Biochemist: The target is a bacterial IS200/IS605 family transposase: MPQSLSLLLVHVVFSTKERYPFLNENVREPLYAYMAAAVRNAGCECYRIGGVADHVHLAIRLSRTTSVSELIELLKTSSSKWLKEQSIKKFAWQRGYAVFSVGPDDRDALLTYIDSQAEHHRKISFQDEFRAFLTRYGIAFDERYVWD

The starting minibinder is: MSRGKEVKMTLYDVPPDDIPPEALDYAAFQMGDPEVFSLLYSIIQRVFEKAPRDSEVTVRFVSRKGNRGEVEVKLEKDGRAKIEVVLRKKQ

In silico complex, binder last:
């Protein structure tokens, strides 16, 4: 396939400090627009931004010259300043983030996944969702495989 | 291995009391294997509980569907972790 060298597609996730629900429904669209512009100004491409009150998901094509860590630092710093200017004075992002490498064949599934997160969280509180995940996935861990 | 889907995830600066479920959910979604969520959560939680600070632990698992995972947890002096995960679908 052509130009796999120039396609660095990543899925990035990070949350608000202590998962406080700072990102009320009215601020989300303007925030995502702000962050998308910051991604483009950094020379990267933004395929999707979504999320809920306490975390964001980004689908981004990195430029060959921008590391994911540099981009995330830029996004967190600038969006935090912007959010404080929108009267969320105590806004802070949590330290840390998750990054997935995403293959070209998985891009559309990622965009659909990001779109579904806002709808899913509107129906179930984060605490209920987390407990449901643990209940649904409560499969015993077999430690014989872990220290190999 | 070259036939199966591979998922690579890195978690940066993870505290022991906030293993991010949204990242684990995406990993399980990509693998088509809900057991991946609980295996990752249990492994990471156990490492935070048992391993000393400033250490590194590597854990490997095979899910009931035959999917394989390797989890490398670097525990920092401050108790937070960098976690690298590679998941591979059954051939």
């Amino acid at each position: 396939m052509p130009q796999s060298l120039s396609l660095l597609l990543v899925h990035v996730v990070f949350s608000t400090k202590e998962r406080y629900p700072f990102l009320n429904e009215n601020v989300r669209e303007p925030l995502y627009a702000y962050m998308a512009a910051a991604v483009r100004n950094a020379g990267c491409e933004c395929y999707r931004i979504g999320g809920v009150a306490d975390h964001v998901h980004l689908a981004i094509r990195l430029s060959r010259t921008t590391s994911v860590s540099e981009l995330i630092e830029l996004l967190k710093t600038s969006s935090s300043k912007w959010l404080k200017e929108q009267s969320i004075k105590k806004f802070a992002w949590q330290r840390g983030y998750a990054v997935f490498s995403v293959g070209p064949d998985d891009r559309d599934a990622l965009l659909t996944y990001i779109d579904s997160q806002a709808e899913h969280h509107r129906k179930i509180s984060f605490q209920d969702e987390f407990r449901a995940f643990l209940t649904r996935y409560g499969i015993a861990f077999d430690e014989r495989y872990v220290w190999d | 291995m070259s036939r199966g889907k591979e998922v690579k995830m890195t978690l940066y600066d993870v505290p022991p009391d906030d293993i991010p479920p949204e990242a684990l959910d995406y990993a399980a979604f990509q693998m088509g294997d809900p057991e991946v969520f609980s295996l990752l959560y249990s492994i990471i939680q156990r490492v935070f509980e048992k391993a000393p600070r400033d250490s590194e632990v590597t854990v490997r698992f095979v899910s009931r569907k035959g999917n394989r995972g390797e989890v490398e947890v670097k525990l920092e002096k401050d108790g937070r972790a960098k976690i690298e995960v590679v998941l591979r679908k059954k051939q």

Structural biologist: The structures and the effects on binding are all computed, and none has been tested experimentally.

Biochemist: The first round is R3K/R60A. Binder Arg3, in a loop, has no steady contact, and Arg60, on strand 2, only grazes target Tyr145, Val146 and Asp148. Is the pair likely to strengthen binding?

Structural biologist: Yes, likely, and it becomes the parent, the design that further substitutions build on. Neither new residue has a steady contact, so the interface doesn't explain the gain.

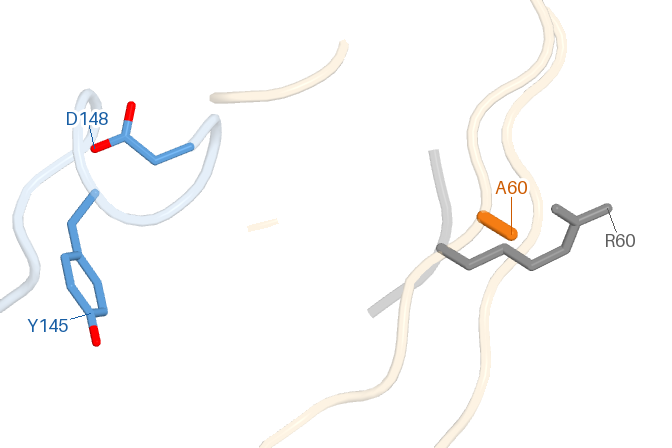
R60A near target Tyr145 and Asp148, with the old side chain gray, the new one orange and target residues blue. Only one of the repeated predictions is pictured each time, with dashes for its possible hydrogen bonds; some don't hold up in repeat predictions, and the text doesn't count them.

Biochemist: Next is K8R/P20L/F29Y. Binder Lys8 makes a backbone hydrogen bond with target Ser101, Pro20 brushes target Arg19, and Phe29 rests on target Tyr113. Is this neutral for binding?

Structural biologist: No, it's predicted to be beneficial, and all three are carried forward. Arg8 and Tyr29 keep the old contacts, while Leu20 reaches from its loop to target Tyr97 and Ala98. Binder Asp13 and Asp18 also gain hydrogen bonds to target Gly96 and Ser15. Leucine's extra hydrophobic contact may help, but it isn't isolated here.

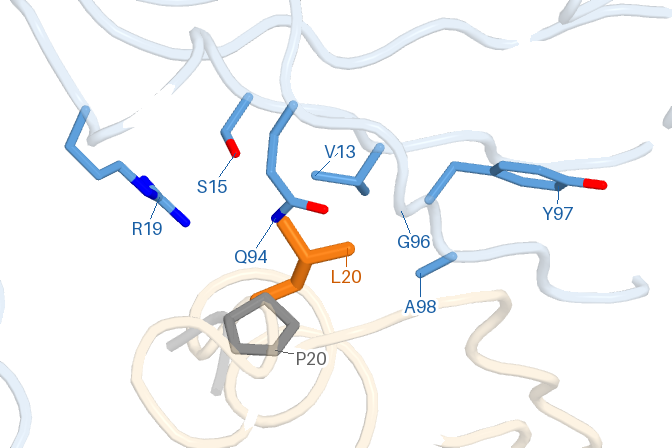
P20L with target Arg19, Tyr97 and Ala98.

Biochemist: Binder Glu22, in helix 1, forms a salt bridge with target Arg19 and a hydrogen bond with His55, but lies near the target's acidic Asp54 and Glu129. Briefly: E22Q and binding?

Structural biologist: Little predicted effect, so the parent stays. Gln22 hydrogen bonds to target Arg19 and lies against Val13, His55 and His57. Relief from repulsion may offset the lost salt bridge.

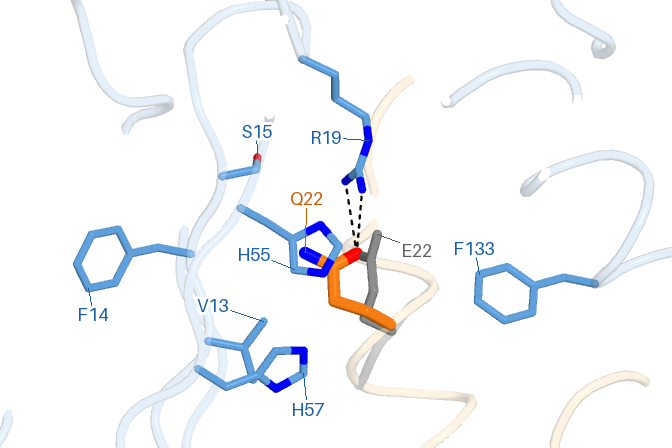
E22Q with target Val13, Arg19, His55 and His57.

Biochemist: Binder Pro21, early in helix 1, sits against target Phe130 and Phe133. I'm tempted to drop P21N from the panel. Would I miss a better binder?

Structural biologist: No, drop it; predicted binding declines sharply. Asn21 only skims target Arg19, and binder Asp25 loses a salt bridge to target Arg136. A polar amide probably suits that aromatic patch poorly, and proline may also steady the start of the helix.

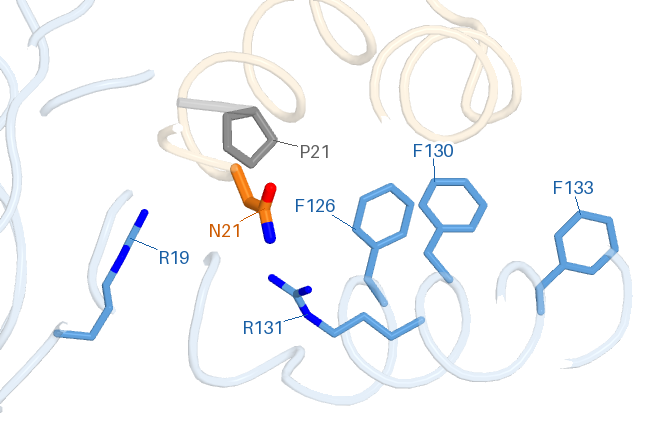
P21N with target Arg19, Phe130 and Phe133.

Biochemist: Binder Asp78, in a loop, forms a salt bridge with target Arg95. Does D78Q compromise recognition?

Structural biologist: No, predicted recognition is essentially unaffected, and the parent stays. Gln78 makes no lasting contact, so the bridge looks dispensable, perhaps because binder Asp13 also pairs with that arginine.

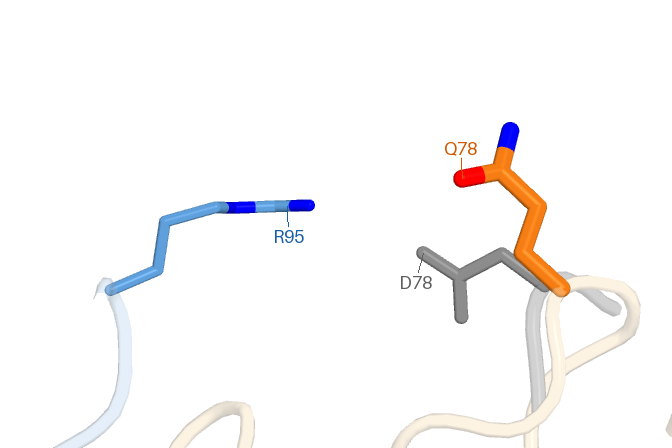
D78Q beside target Arg95.

Biochemist: Binder Tyr29, in helix 1, leans on target Tyr113. Is the reversion Y29F likely to strengthen binding?

Structural biologist: No, it's probably neutral, and we keep tyrosine. Phenylalanine makes the same contact, so the hydroxyl seems to add little and is unlikely to explain the earlier gain.

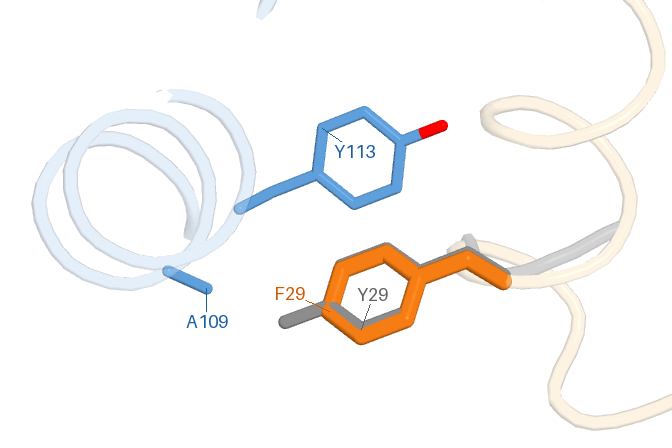
Y29F with target Ala109 and Tyr113.

Biochemist: Binder Tyr26, on the same helix, nestles among target His11, Phe100, Leu110 and Tyr113. Is Y26H a neutral change?

Structural biologist: No, it's predicted to be detrimental and isn't kept. His26 gains a hydrogen bond to target His11 but loses Leu110 and a backbone hydrogen bond to Tyr113. The smaller, more polar ring probably fills this largely hydrophobic pocket less well.

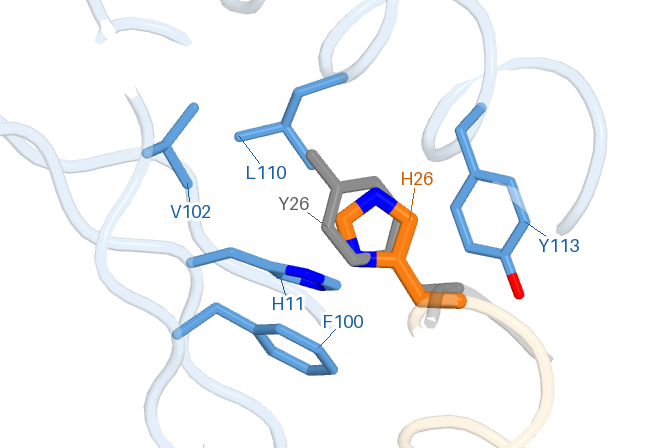
Y26H among target His11, Phe100, Leu110 and Tyr113.

Biochemist: Binder Met9, on strand 1, lies against target Phe100, and Asp78 still pairs with target Arg95. Briefly: M9Q/D78G and binding?

Structural biologist: It's predicted to impair it severely, so the parent stays. The variant can't be placed reliably on the target. Since D78Q gives up the salt bridge harmlessly, I suspect the polar glutamine beside target Phe100, though glycine could also loosen the binder's loop.

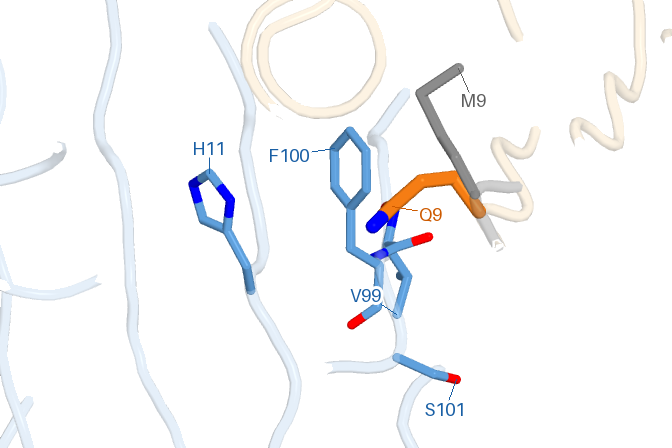
M9Q overlaid on the parent's pose, with target Val99, Phe100 and Ser101.

Biochemist: In E22S/Y29R, binder Glu22 starts out bonded to target Arg19 and His55, and Tyr29 against target Tyr113. Would dropping this pair mean missing a better binder?

Structural biologist: No, drop it; predicted binding falls a long way. Ser22 hardly reaches the target, while Arg29 leaves target Tyr113 and approaches the like charge of target Arg136. Binder Asp25 also loses its hydrogen bond to that tyrosine. Lost packing and repulsion could both contribute.

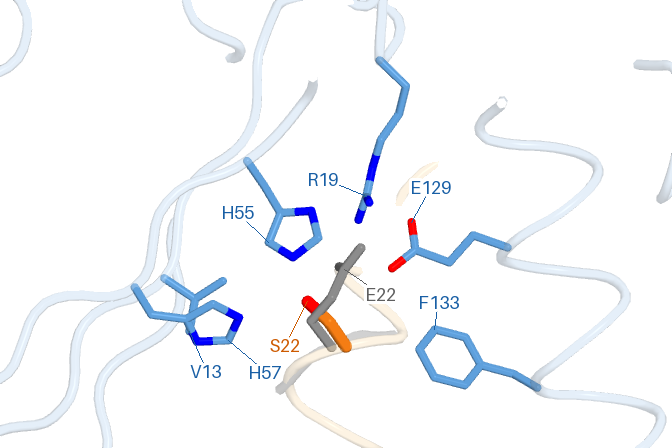
E22S with target Val13, Arg19, His55 and Phe133.

Biochemist: Back to binder Tyr26, in its pocket of target His11, Phe100, Leu110 and Tyr113. Does Y26F compromise recognition?

Structural biologist: No, modelled recognition is about the same, and the parent is unchanged. Phe26 retains all those contacts. Taken with the histidine result, this suggests that a large hydrophobic ring matters and the hydroxyl doesn't.

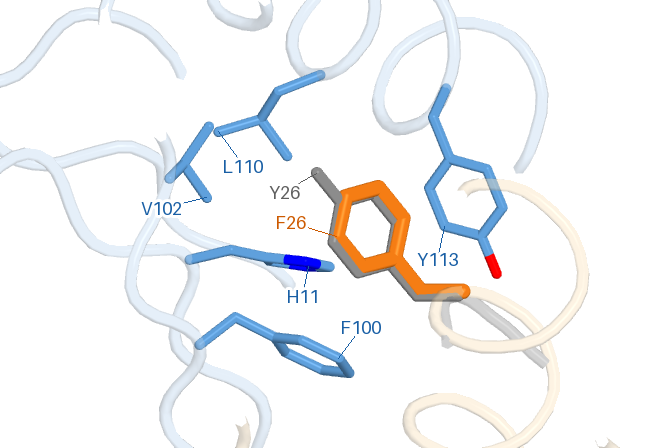
Y26F among target His11, Phe100, Leu110 and Tyr113.

Biochemist: Binder Ala23, in helix 1, touches target Phe100. Is A23V likely to strengthen binding?

Structural biologist: No, it probably weakens it, so alanine stays. Val23 contacts target Val13 and Ala98 instead, while binder Leu11 loses target Ala98 and binder Asp18 its hydrogen bond to target Ser15. The branched side chain seems to crowd a tight spot.

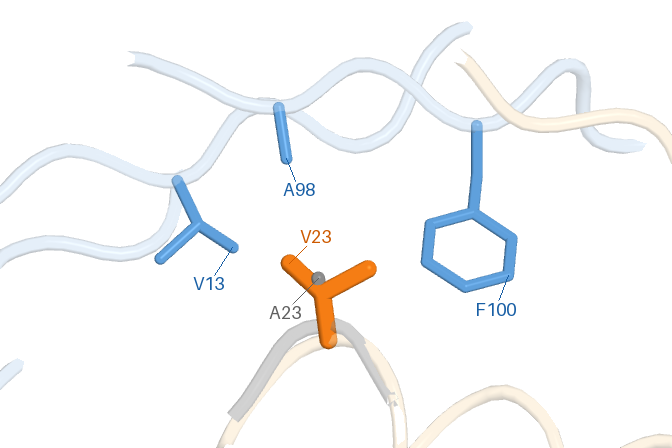
A23V with target Val13, Ala98 and Phe100.

Biochemist: Binder Gln30, farther along that helix, makes only glancing contact with target Asp106. Is Q30M neutral?

Structural biologist: No, it's predicted to be beneficial, and it joins the parent. Met30 settles against Asp106 and Ala109 on a target helix. Its flexible, nonpolar side chain probably covers that surface better than an amide does.

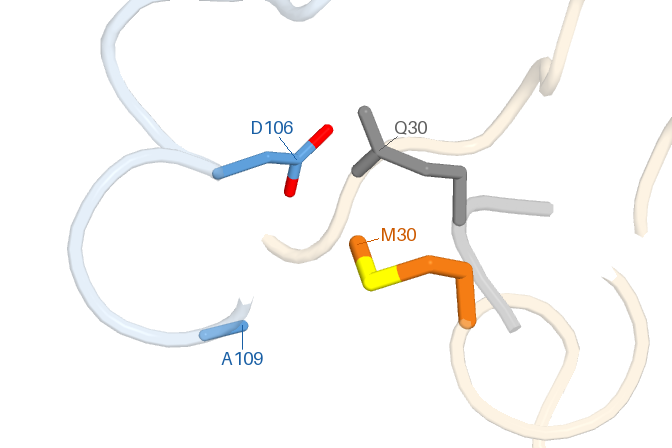
Q30M with target Asp106 and Ala109.

Biochemist: Binder Leu11, on strand 1, contacts target Ala98, and Phe37, in helix 2, has no steady partner in this parent. Briefly: L11M/F37W and binding?

Structural biologist: No real effect is predicted, and neither is kept. Met11 holds the same contact, and Trp37 spreads across target Phe133, Leu134, Tyr137 and Ile139. However, binder Tyr12 loses target Val99 and binder Leu20 loses target Phe14, so gains and losses may cancel.

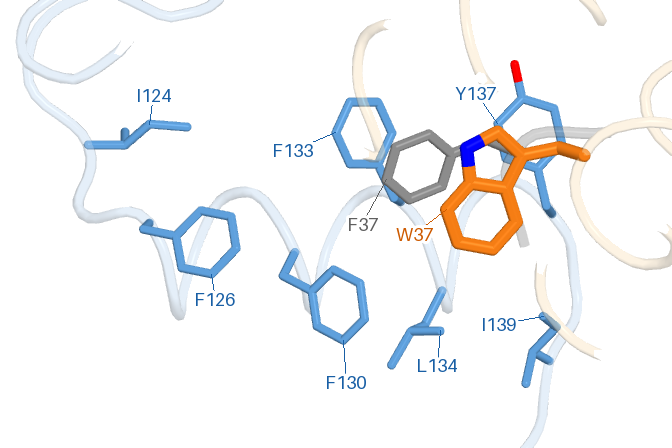
F37W with target Phe133, Leu134, Tyr137 and Ile139.

Biochemist: Now L20H/Y41H/R68K. Binder Leu20 lies on target Phe14, Tyr97 and Ala98; Tyr41, in helix 2, meets target Phe130; and Arg68, on strand 3, has no regular contact. Would I miss a better binder by dropping it?

Structural biologist: No, drop it; binding is expected to decline. His20 keeps only target Tyr97, while His41 and Lys68 have no steady partners. Binder Asp13 and Asp18 lose hydrogen bonds too. Reduced hydrophobic packing is a plausible cause, but I can't assign it to one substitution.

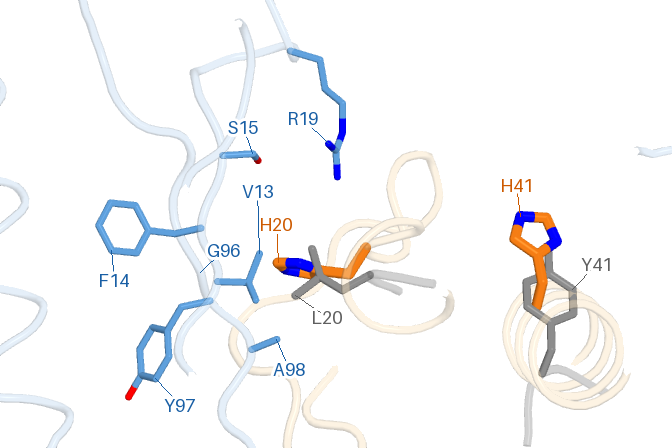
L20H, from the L20H/Y41H variant, with target Phe14, Tyr97 and Ala98.

Biochemist: Consider E22Y/M30H/R46Y. Binder Glu22 engages target Arg19 and His55, Met30 covers target Asp106 and Ala109, and Arg46, in helix 2, has no stable contact. Does the combination compromise recognition?

Structural biologist: Yes, predicted recognition is badly compromised, and the parent stands. Tyr22 hydrogen bonds to target Asp54 and His121 but gives up the salt bridge. His30 loses target Ala109, and Tyr46 stays out of contact. Since E22Q tolerates losing the charge, tyrosine's bulk or poorer packing at position 30 seems a likelier cause.

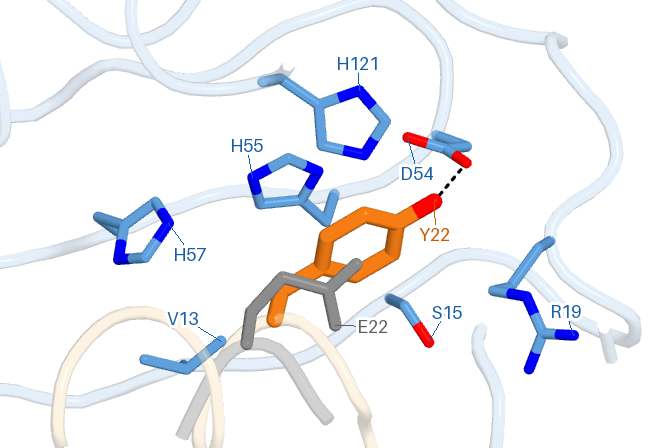
E22Y with target Arg19, Asp54, His55 and His121.

Biochemist: Then M9Y/Y26E/F61L. Binder Met9 and Tyr26 both press on target Phe100, and Phe61, on strand 2, has no steady target contact. Is this likely to strengthen binding?

Structural biologist: No, it probably weakens it greatly, and it isn't kept. No dependable pose emerges. Burying glutamate in the hydrophobic pocket would be costly, consistent with the histidine result, but the other substitutions could also disturb the interface or the fold.

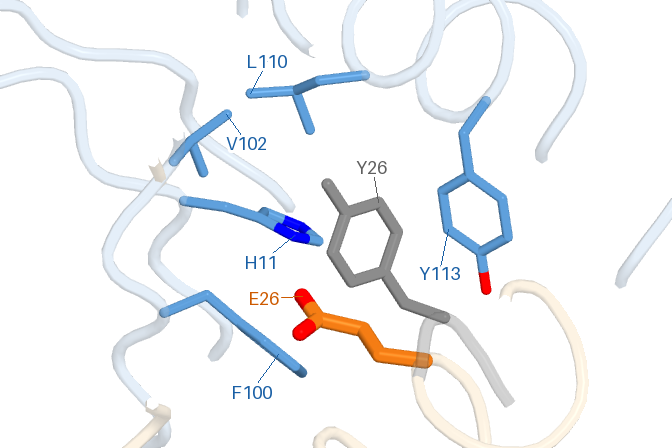
Y26E overlaid on the parent's pose, with target His11, Phe100, Leu110 and Tyr113.

Biochemist: Which design is best overall?

Structural biologist: The one carrying R3K/K8R/P20L/F29Y/Q30M/R60A. It has a confidently modelled interface and is predicted to bind far better than the starting design.

Its sequence is: MSKGKEVRMTLYDVPPDDILPEALDYAAYMMGDPEVFSLLYSIIQRVFEKAPRDSEVTVAFVSRKGNRGEVEVKLEKDGRAKIEVVLRKKQ

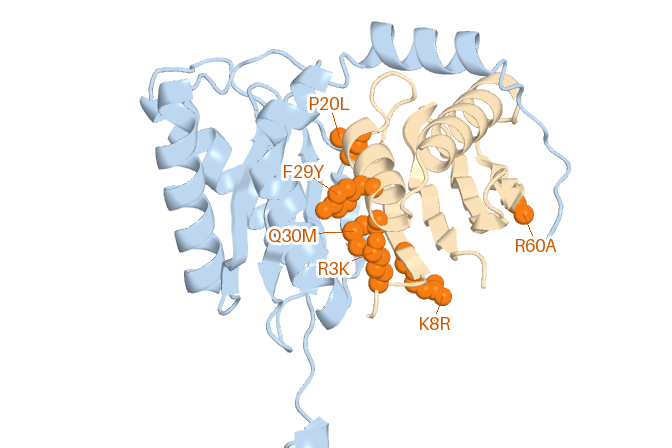
The final complex, with the target pale blue, the binder pale orange and the side chains that differ from the start as orange spheres.

Biochemist: So what does this target want from a binder?

Structural biologist: The predictions favor a strand and a helix working together. Binder residues 8, 10, 12 and 13 pair through their backbone with the target's Gly96 to Ser101 stretch, while Val7, Met9, Ala23, Tyr26 and Ala27 gather around target Phe100.

In the binder's helix 1, they favor proline at 21, small alanine at 23, tyrosine or phenylalanine at 26 and 29, and methionine at 30. Position 22 accepts glutamate or glutamine for the polar site at target Arg19 and His55. Leucine at 20 and methionine at 9 look suitable, though that evidence comes from combined substitutions. Binder Asp13 and Asp18 pair with target Arg95 and Arg19, whereas the charge at binder position 78 seems optional.

The things to avoid are polar or charged replacements at the hydrophobic contacts, extra bulk at 23, and probably much smaller or larger residues at 22. A new hydrogen bond or a broader contact brings no predicted benefit here when existing packing is lost along the way.